Our target is a spore coat protein U domain-containing protein from Planctobacterium marinum, and the sequence shown may be just one domain of it. The site consists mostly of β-strands, with a few neighbouring loops.

Here is the target: MKKFIKTVALLSVTAAIHTNATAAISVDDTNETSFEISGTILPECKVNNTTVSGATSLNLASTEAQNVASVEIWCNTGQSTANTTYESLNGGVLKNDTHTGEDIAYLLDISDTQTGVDLSTAQTITQGAGSDTEGLSIARTVSIRPQVTGFEYEGSYSDTISITVSYE

And here is the starting design, a 79-residue minibinder: MSEKEKLKKEYVEAAKKMIEKQLKLPPGAEIIIFPGDGEPKVVKPNKNPDEIVDLFAKDDPEIKEELKKFVEEVKEELK

Structure prediction before any mutation:
């Protein structure tokens, strides 16, 4: 049925037009007419961050949580949560810049969401997201807890964290 | 191979894995990257692949060239 409708509709439109080609107003026409308009807004999430000064100067003599960022999330889907994937480039460790194999493991804390997140593999977490038409976002603090003993080698330790936000 | 060269090779391989995942994200996704030694950046992988390359290359022209080549290979694989 639907395949035939496409073909018949094309031919029918052509035939109907040729009988009334002048496009004149009919005595049966009214003072009103209409036509439909449409458009699409695709689903999308937006993310913003404000880093704290300690993000590039972590205290590696402490195992306590140290704030590194405030992450704000908004999605245009009307949902109050989003899928947030955290992934470490180094598999949940800070790598030493001169001594191979000298890594400092860390855990990630996300305020009001989850603590002790182990980024040895990517972690997908349902996280609060703003969803109103005024663009009000929801902010979460991201913190790092280094797993140090006090006997680590000298050097600069770093990692890269990717935070991906997508609608559900 | 020196320790620095070994660390550089390991970094490049890790960066490629992360970049490949990012290039395959759906159109509505956005990423924040915290590079450890620089300002975090928000990227849209499907719109700004050169921005991702520059972020991970860290001003190293050898890494930049290798990552550019890798990104082109992934883009060919996708379409």
């Amino acid at each position: 049925m639907k395949k035939f409708i496409k073909t018949v509709a094309l031919l029918s439109v052509t035939a109907a037009i040729h009988t009334n080609a002048t496009a004149a107003i009919s005595v049966d026409d009214t003072n009103e007419t209409s036509f439909e308009i449409s458009g699409t807004i695709l689903p999308e999430c937006k993310v913003n961050n404000t880093t704290v000064s300690g993000a590039t100067s972590l205290n590696l003599a402490s195992t306590e949580a140290q704030n590194v960022a405030s992450v704000e999330i908004w999605c245009n889907t009307g949902q109050s949560t989003a899928n947030t994937t955290y992934e470490s480039l180094n598999g949940g460790v800070l790598k030493n810049d001169t001594h191979t194999g000298e890594d400092i493991a860390y855990l990630l804390d996300i305020s009001d969401t989850q603590t002790g997140v182990d980024l040895s593999t990517a972690q997908t977490i349902t996280q609060g997201a703003g969803s109103d038409t005024e663009g009000l976002s929801i902010a979460r603090t991201v913190s790092i807890r280094p797993q140090v003993t006090g006997f680590e080698y000298e050097g600069s330790y770093s990692d890269t964290i990717s935070i991906t936000v997508s609608y559900e | 191979m020196s320790e620095k060269e070994k660390l550089k090779k390991e970094y490049v391989e890790a960066a490629k894995k992360m970049i490949e995942k990012q290039l395959k994200l759906p159109p509505g996704a956005e990423i924040i990257i915290f590079p450890g030694d620089g300002e975090p950046k928000v990227v849209k992988p499907n719109k700004n692949p050169d921005e991702i390359v520059d972020l991970f290359a860290k001003d190293d022209p050898e890494i930049k060239e290798e990552l550019k080549k890798f990104v082109e290979e992934v883009k060919e694989e996708l379409k």

Every structure and outcome that follows was computed, with effects on binding predicted from modelled interfaces and never measured.

At the start, the binder's first strand ran alongside a target strand, with E30, I32 and F34 making backbone hydrogen bonds to the target's V165, I163 and I161, respectively. The binder's first helix lay across the target's E87, L89, K95 and T100. A script chose the mutations, all in the binder, and each trial was compared with the current lead, initially this starting design.

The first trial combined M18L and F34M. M18 had rested on the target's E87, S88, L89 and S162, while F34 sat against its N49, A69, I161 and I163. The pair was predicted to be harmful, and the binder could no longer be placed with confidence. Both replacements were hydrophobic, so shape may have mattered at one or both positions: leucine branches where methionine does not, and methionine lacks a flat ring.

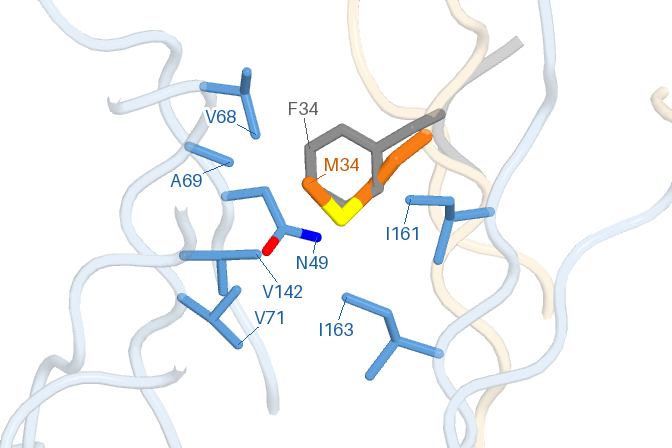
F34M is shown near the target's N49, A69, I161 and I163, with the old side chain in gray, the new one in orange and target residues in blue. Throughout, dashed lines are the polar contacts of just the one model drawn; the text goes by what most predictions agree on, which may be fewer bonds.

Trial two brought A29G and F56L. A29 had only grazed the target's T164 and V165, and F56, on the second helix, had leaned on its L89. These changes were predicted to be harmless, though they brought no gain and were not kept. Glycine brushed the target's C45 and V165, and leucine just reached its L89 and T160. Apparently the full phenylalanine contact was dispensable.

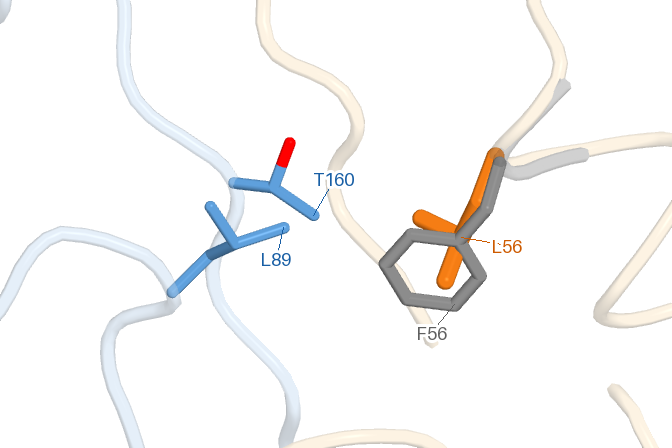
F56L is shown with the target's L89 and T160.

Next came E10D and G28S. E10 had formed a salt bridge with the target's K95, and G28, in a loop, had lain lightly against its E44 and C45. The prediction was again harmless, leaving the current lead in place. The shorter aspartate held no steady contact, while serine settled against the target's Y167. Either the salt bridge counted for little, or the new contact offset its loss.

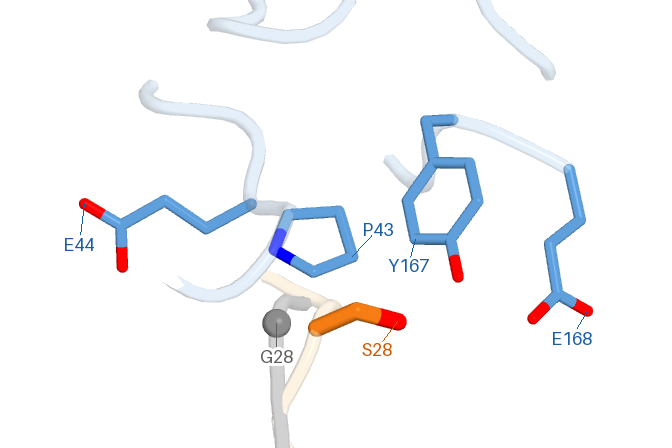
G28S is shown among the target's P43, E44, Y167 and E168.

Trial four paired P40R with F56L. The loop residue P40 had sat against the target's N49 and T51, and F56 against its L89. This combination was predicted to be neutral and was set aside. Arginine made a hydrogen bond to the backbone of the target's V68, and leucine again made only glancing contact, suggesting some freedom at both positions.

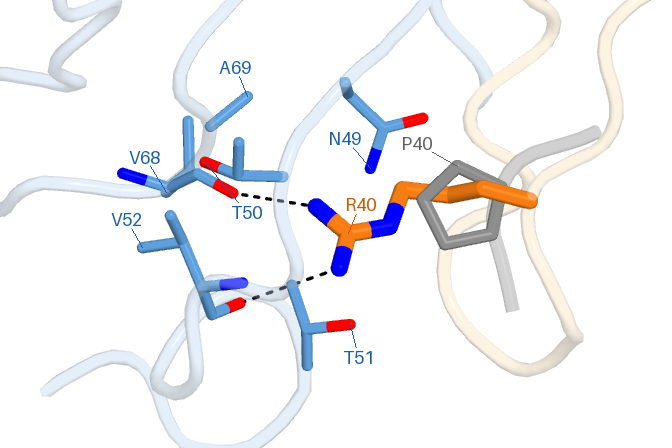
P40R is shown near the target's N49, T51 and V68.

In trial five, F34H changed the ring beside the target's A69, I161 and I163, and P40Q replaced the proline on its N49 and T51. Together they were predicted to be harmful, with no reliable binding pose. Since position 40 had accepted arginine, suspicion fell more on histidine, a polar ring among largely hydrophobic neighbours, though it was not tested alone.

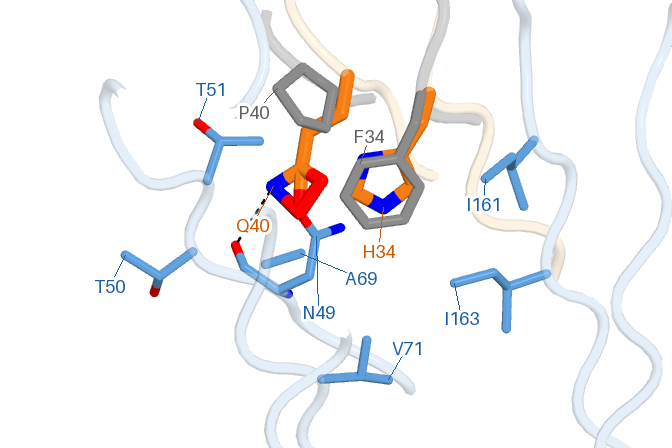
F34H and P40Q are shown with the target's N49, T51, A69, I161 and I163.

Trial six introduced two positive charges, M18K and P35R. M18 had covered the target's E87 to L89 and S162, and the backbone of P35 had hydrogen-bonded to its T160. The result was predicted to be very harmful, and the binder's placement became uncertain. Lysine may have been costly to bury beside the target's L89, or losing proline may have loosened the end of the binder's strand.

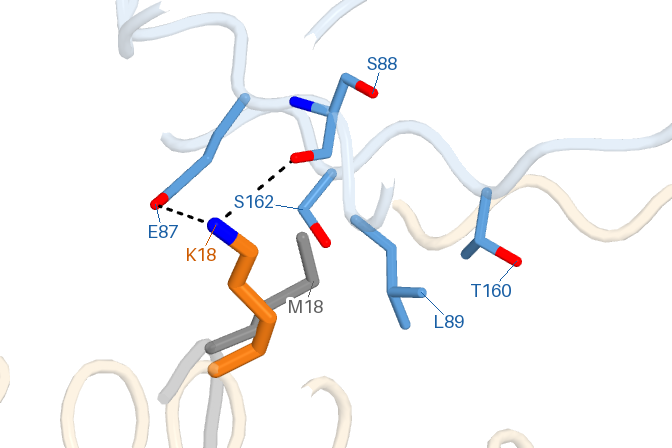
M18K is shown with the target's E87, S88, L89, T160 and S162.

For trial seven, the mutations were L25N and E30D. L25 had lain against the target's T164. E30 had rested on its K46 and hydrogen-bonded to the backbones of its V47 and V165, while sitting near the like charge of its E44. Here the prediction came out harmful. Asparagine found no lasting contact, and aspartate only skimmed the site, without the bond to V165. The binder's I31 and V42 lost their packing too, and its K44 lost a salt bridge to the target's E44. That end of the strand pairing seemed to have loosened, perhaps because aspartate suits β-strands poorly.

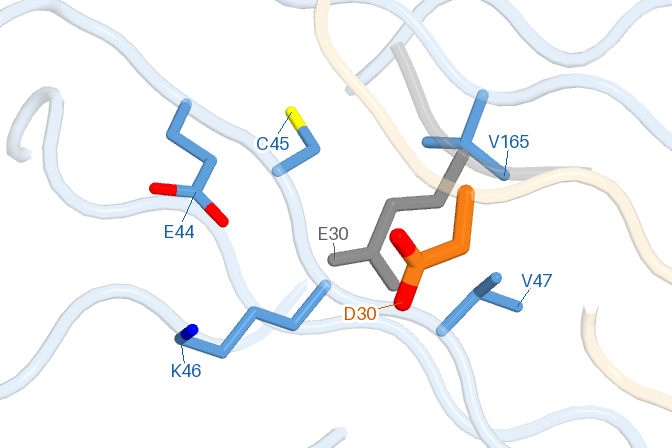
E30D is shown beside the target's E44 to V47 and V165.

Trial eight tried E30S at that same strand position, along with Y11H, which replaced a tyrosine resting on the target's L89. They were predicted to be harmless, and the current lead stayed. Histidine had no steady partner, but serine kept the backbone bond to the target's V165, and the binder's A29 moved against the target's S166. Preserving the pairing may have mattered more than keeping the glutamate.

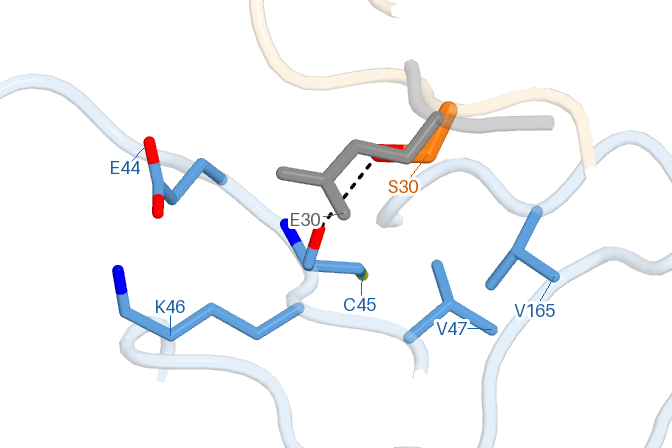
E30S is shown with the target's E44, C45, K46, V47 and V165.

Trial nine made I31T and V42I. I31 had pressed against the target's T164, and V42, on the binder's second strand, against its V47. This pair was predicted to be very helpful, and it became the current lead. Threonine kept the packing on T164 and added a hydrogen bond to it, while isoleucine now met the target's N48. The binder's Q22 switched its hydrogen bond from the target's S162 to T164. Threonine retains the β-branching that strands favor while offering a hydroxyl to a polar neighbour, a plausible reason for the gain, although the two mutations could not be separated.

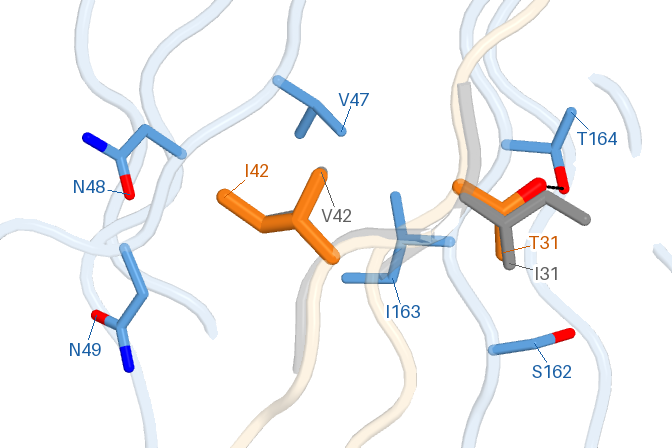
I31T and V42I are shown with the target's V47 to N49 and S162 to T164.

On that background, trial ten added L7K and E30R. L7 had nestled against the target's D97, T98 and T100, and E30 against its K46 and V47. The changes were predicted to be harmful. Arginine kept the bond to the target's V165 and formed a salt bridge with its E44, but came near the positive K46. Lysine bonded to the backbone of the target's N96, while the binder's E3, K6 and E10 lost contacts. Charge repulsion or a shifted helix could have outweighed the new bonds.

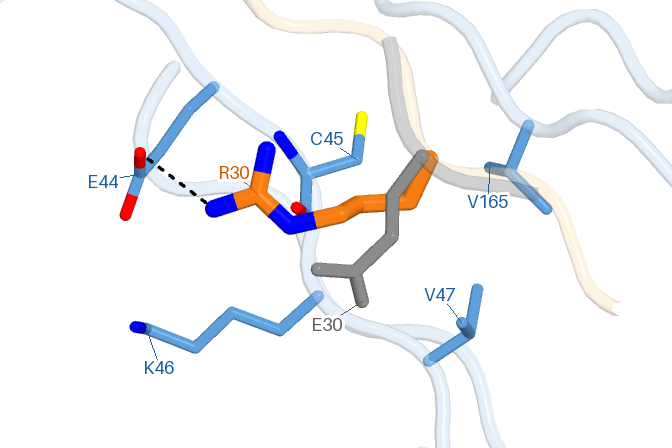
E30R is shown among the target's E44, C45, K46, V47 and V165.

Trial eleven shrank two helix residues that lay on the target's L89, through Y11N and A14G. Harmful was the prediction, and both replacements made only faint contact with L89. Histidine had been tolerated at position 11 without that contact, so the cost may have come from uncovering L89 at two positions at once, or from glycine destabilizing the helix.

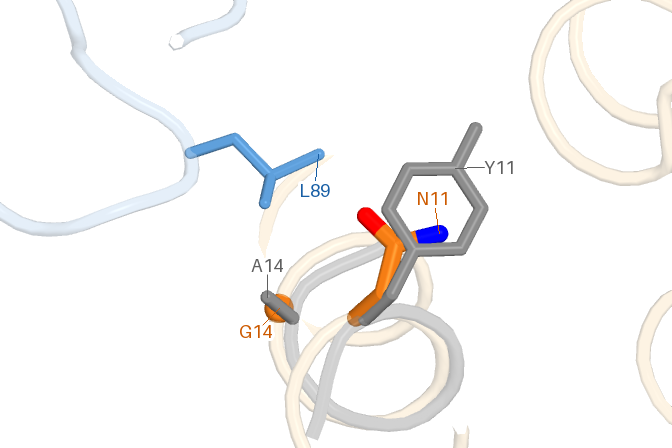
Y11N and A14G are shown with the target's L89.

Then we come to A29S and P49A. A29 had skimmed the target's T164 to S166, and the binder's P49, in the second helix, had no steady contact. Both together were predicted to be harmless and were not carried forward. Serine hydrogen-bonded to the target's S166, and alanine stayed clear of the interface. A bond at this edge may simply have replaced one to water.

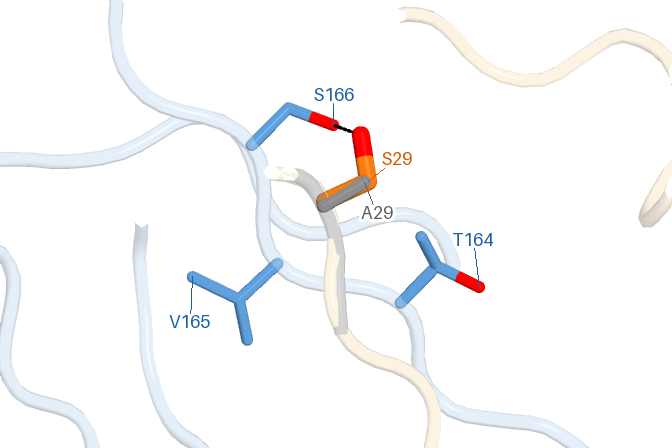
A29S is shown beside the target's T164, V165 and S166.

Trial thirteen combined K21L with E30R. K21 had packed against the target's E87 and formed a salt bridge with it, while E30 lay on its K46 and V47. This design was predicted to be very harmful. Leucine scarcely reached E87. Arginine again bridged to the target's E44, but lacked the glutamate's hydrogen bond to the backbone of V47. With two setbacks now sharing E30R, arginine looked the likelier cause.

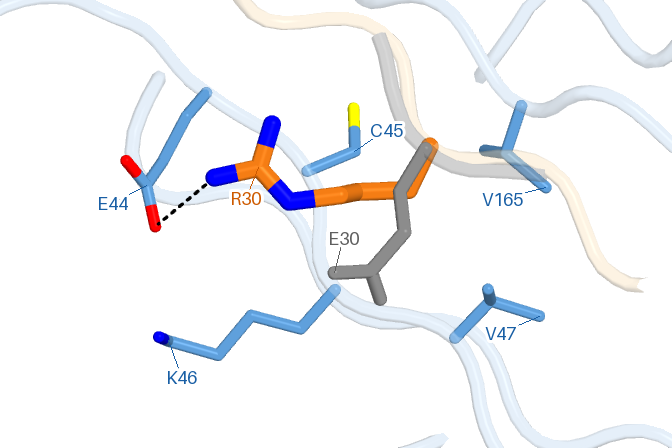
E30R is shown with the target's E44 to V47 and V165.

Trial fourteen tested Y11V and I32F. Y11 had leaned on the target's L89, and I32 had fitted among its V47, N48, N49 and I163, pairing with the backbone of I163. The mutations were predicted to be very harmful, and no dependable pose emerged. Phenylalanine may have been too bulky for the middle of the paired strand, though valine, a poor helix former, could also have contributed.

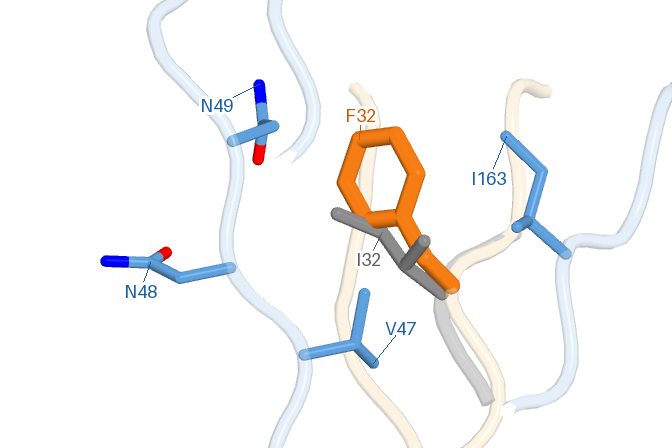
I32F is shown among the target's V47, N48, N49 and I163.

Trial fifteen put K21L together with N46H. K21 still had its salt bridge to the target's E87, and the binder's N46, in a loop, had no steady contact. The pair was predicted to be helpful and became the current lead. Leucine packed against the target's T85 and E87, while histidine stayed out of contact. The binder's Q22 now hydrogen-bonded to the target's E87 and S162, and its P26 met the target's S166. Closer packing, with glutamine taking over as the polar partner of E87, may have outweighed the lost salt bridge. The result also strengthened the case against E30R in trial thirteen, although an indirect contribution from N46H remained possible.

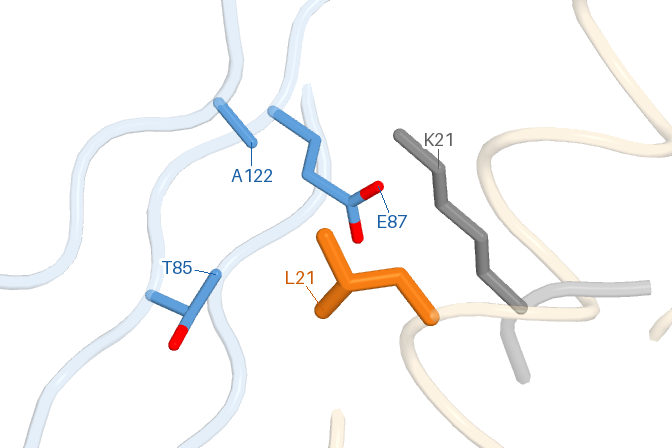
K21L is shown with the target's T85, E87 and A122.

That design was the best overall. It carried K21L, I31T, V42I and N46H, had a confidently modelled interface, and was predicted to bind far better than the start.

Its sequence was: MSEKEKLKKEYVEAAKKMIELQLKLPPGAETIIFPGDGEPKIVKPHKNPDEIVDLFAKDDPEIKEELKKFVEEVKEELK

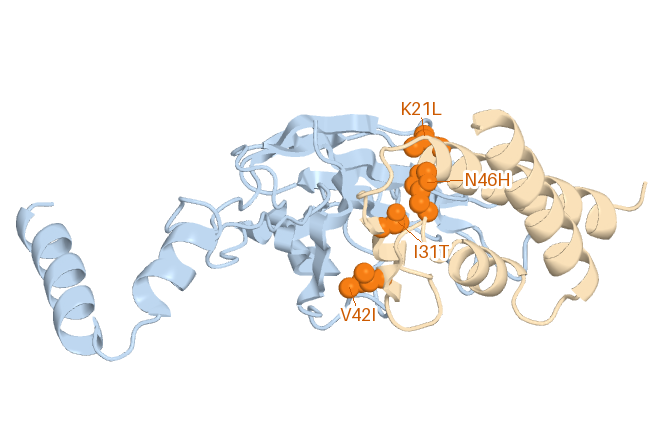
The whole final complex is shown with the target in pale blue, the binder in pale orange and the side chains that differ from the start as orange spheres.

So what does this target want? The predictions favored a binder strand paired, through positions 30, 32 and 34, with the target's V165, I163 and I161. They favored isoleucine at 32 and phenylalanine at 34 for the hydrophobic neighbours there, and glutamate or serine at 30. Threonine at 31, facing the target's T164, together with isoleucine at 42, gave the largest predicted gain. On the helix, they favored Y11, A14 and M18 covering the target's L89, with L21 and Q22 supplying packing and hydrogen bonding around its E87. Binder positions 29, 40 and 56 appeared forgiving.

The changes to avoid, bearing in mind that each was tested with a partner, were arginine or aspartate at 30, a bulky ring at 32, losing the phenylalanine at 34, replacing M18, and shrinking positions 11 and 14 together. An added salt bridge or hydrogen bond did not by itself ensure better predicted binding.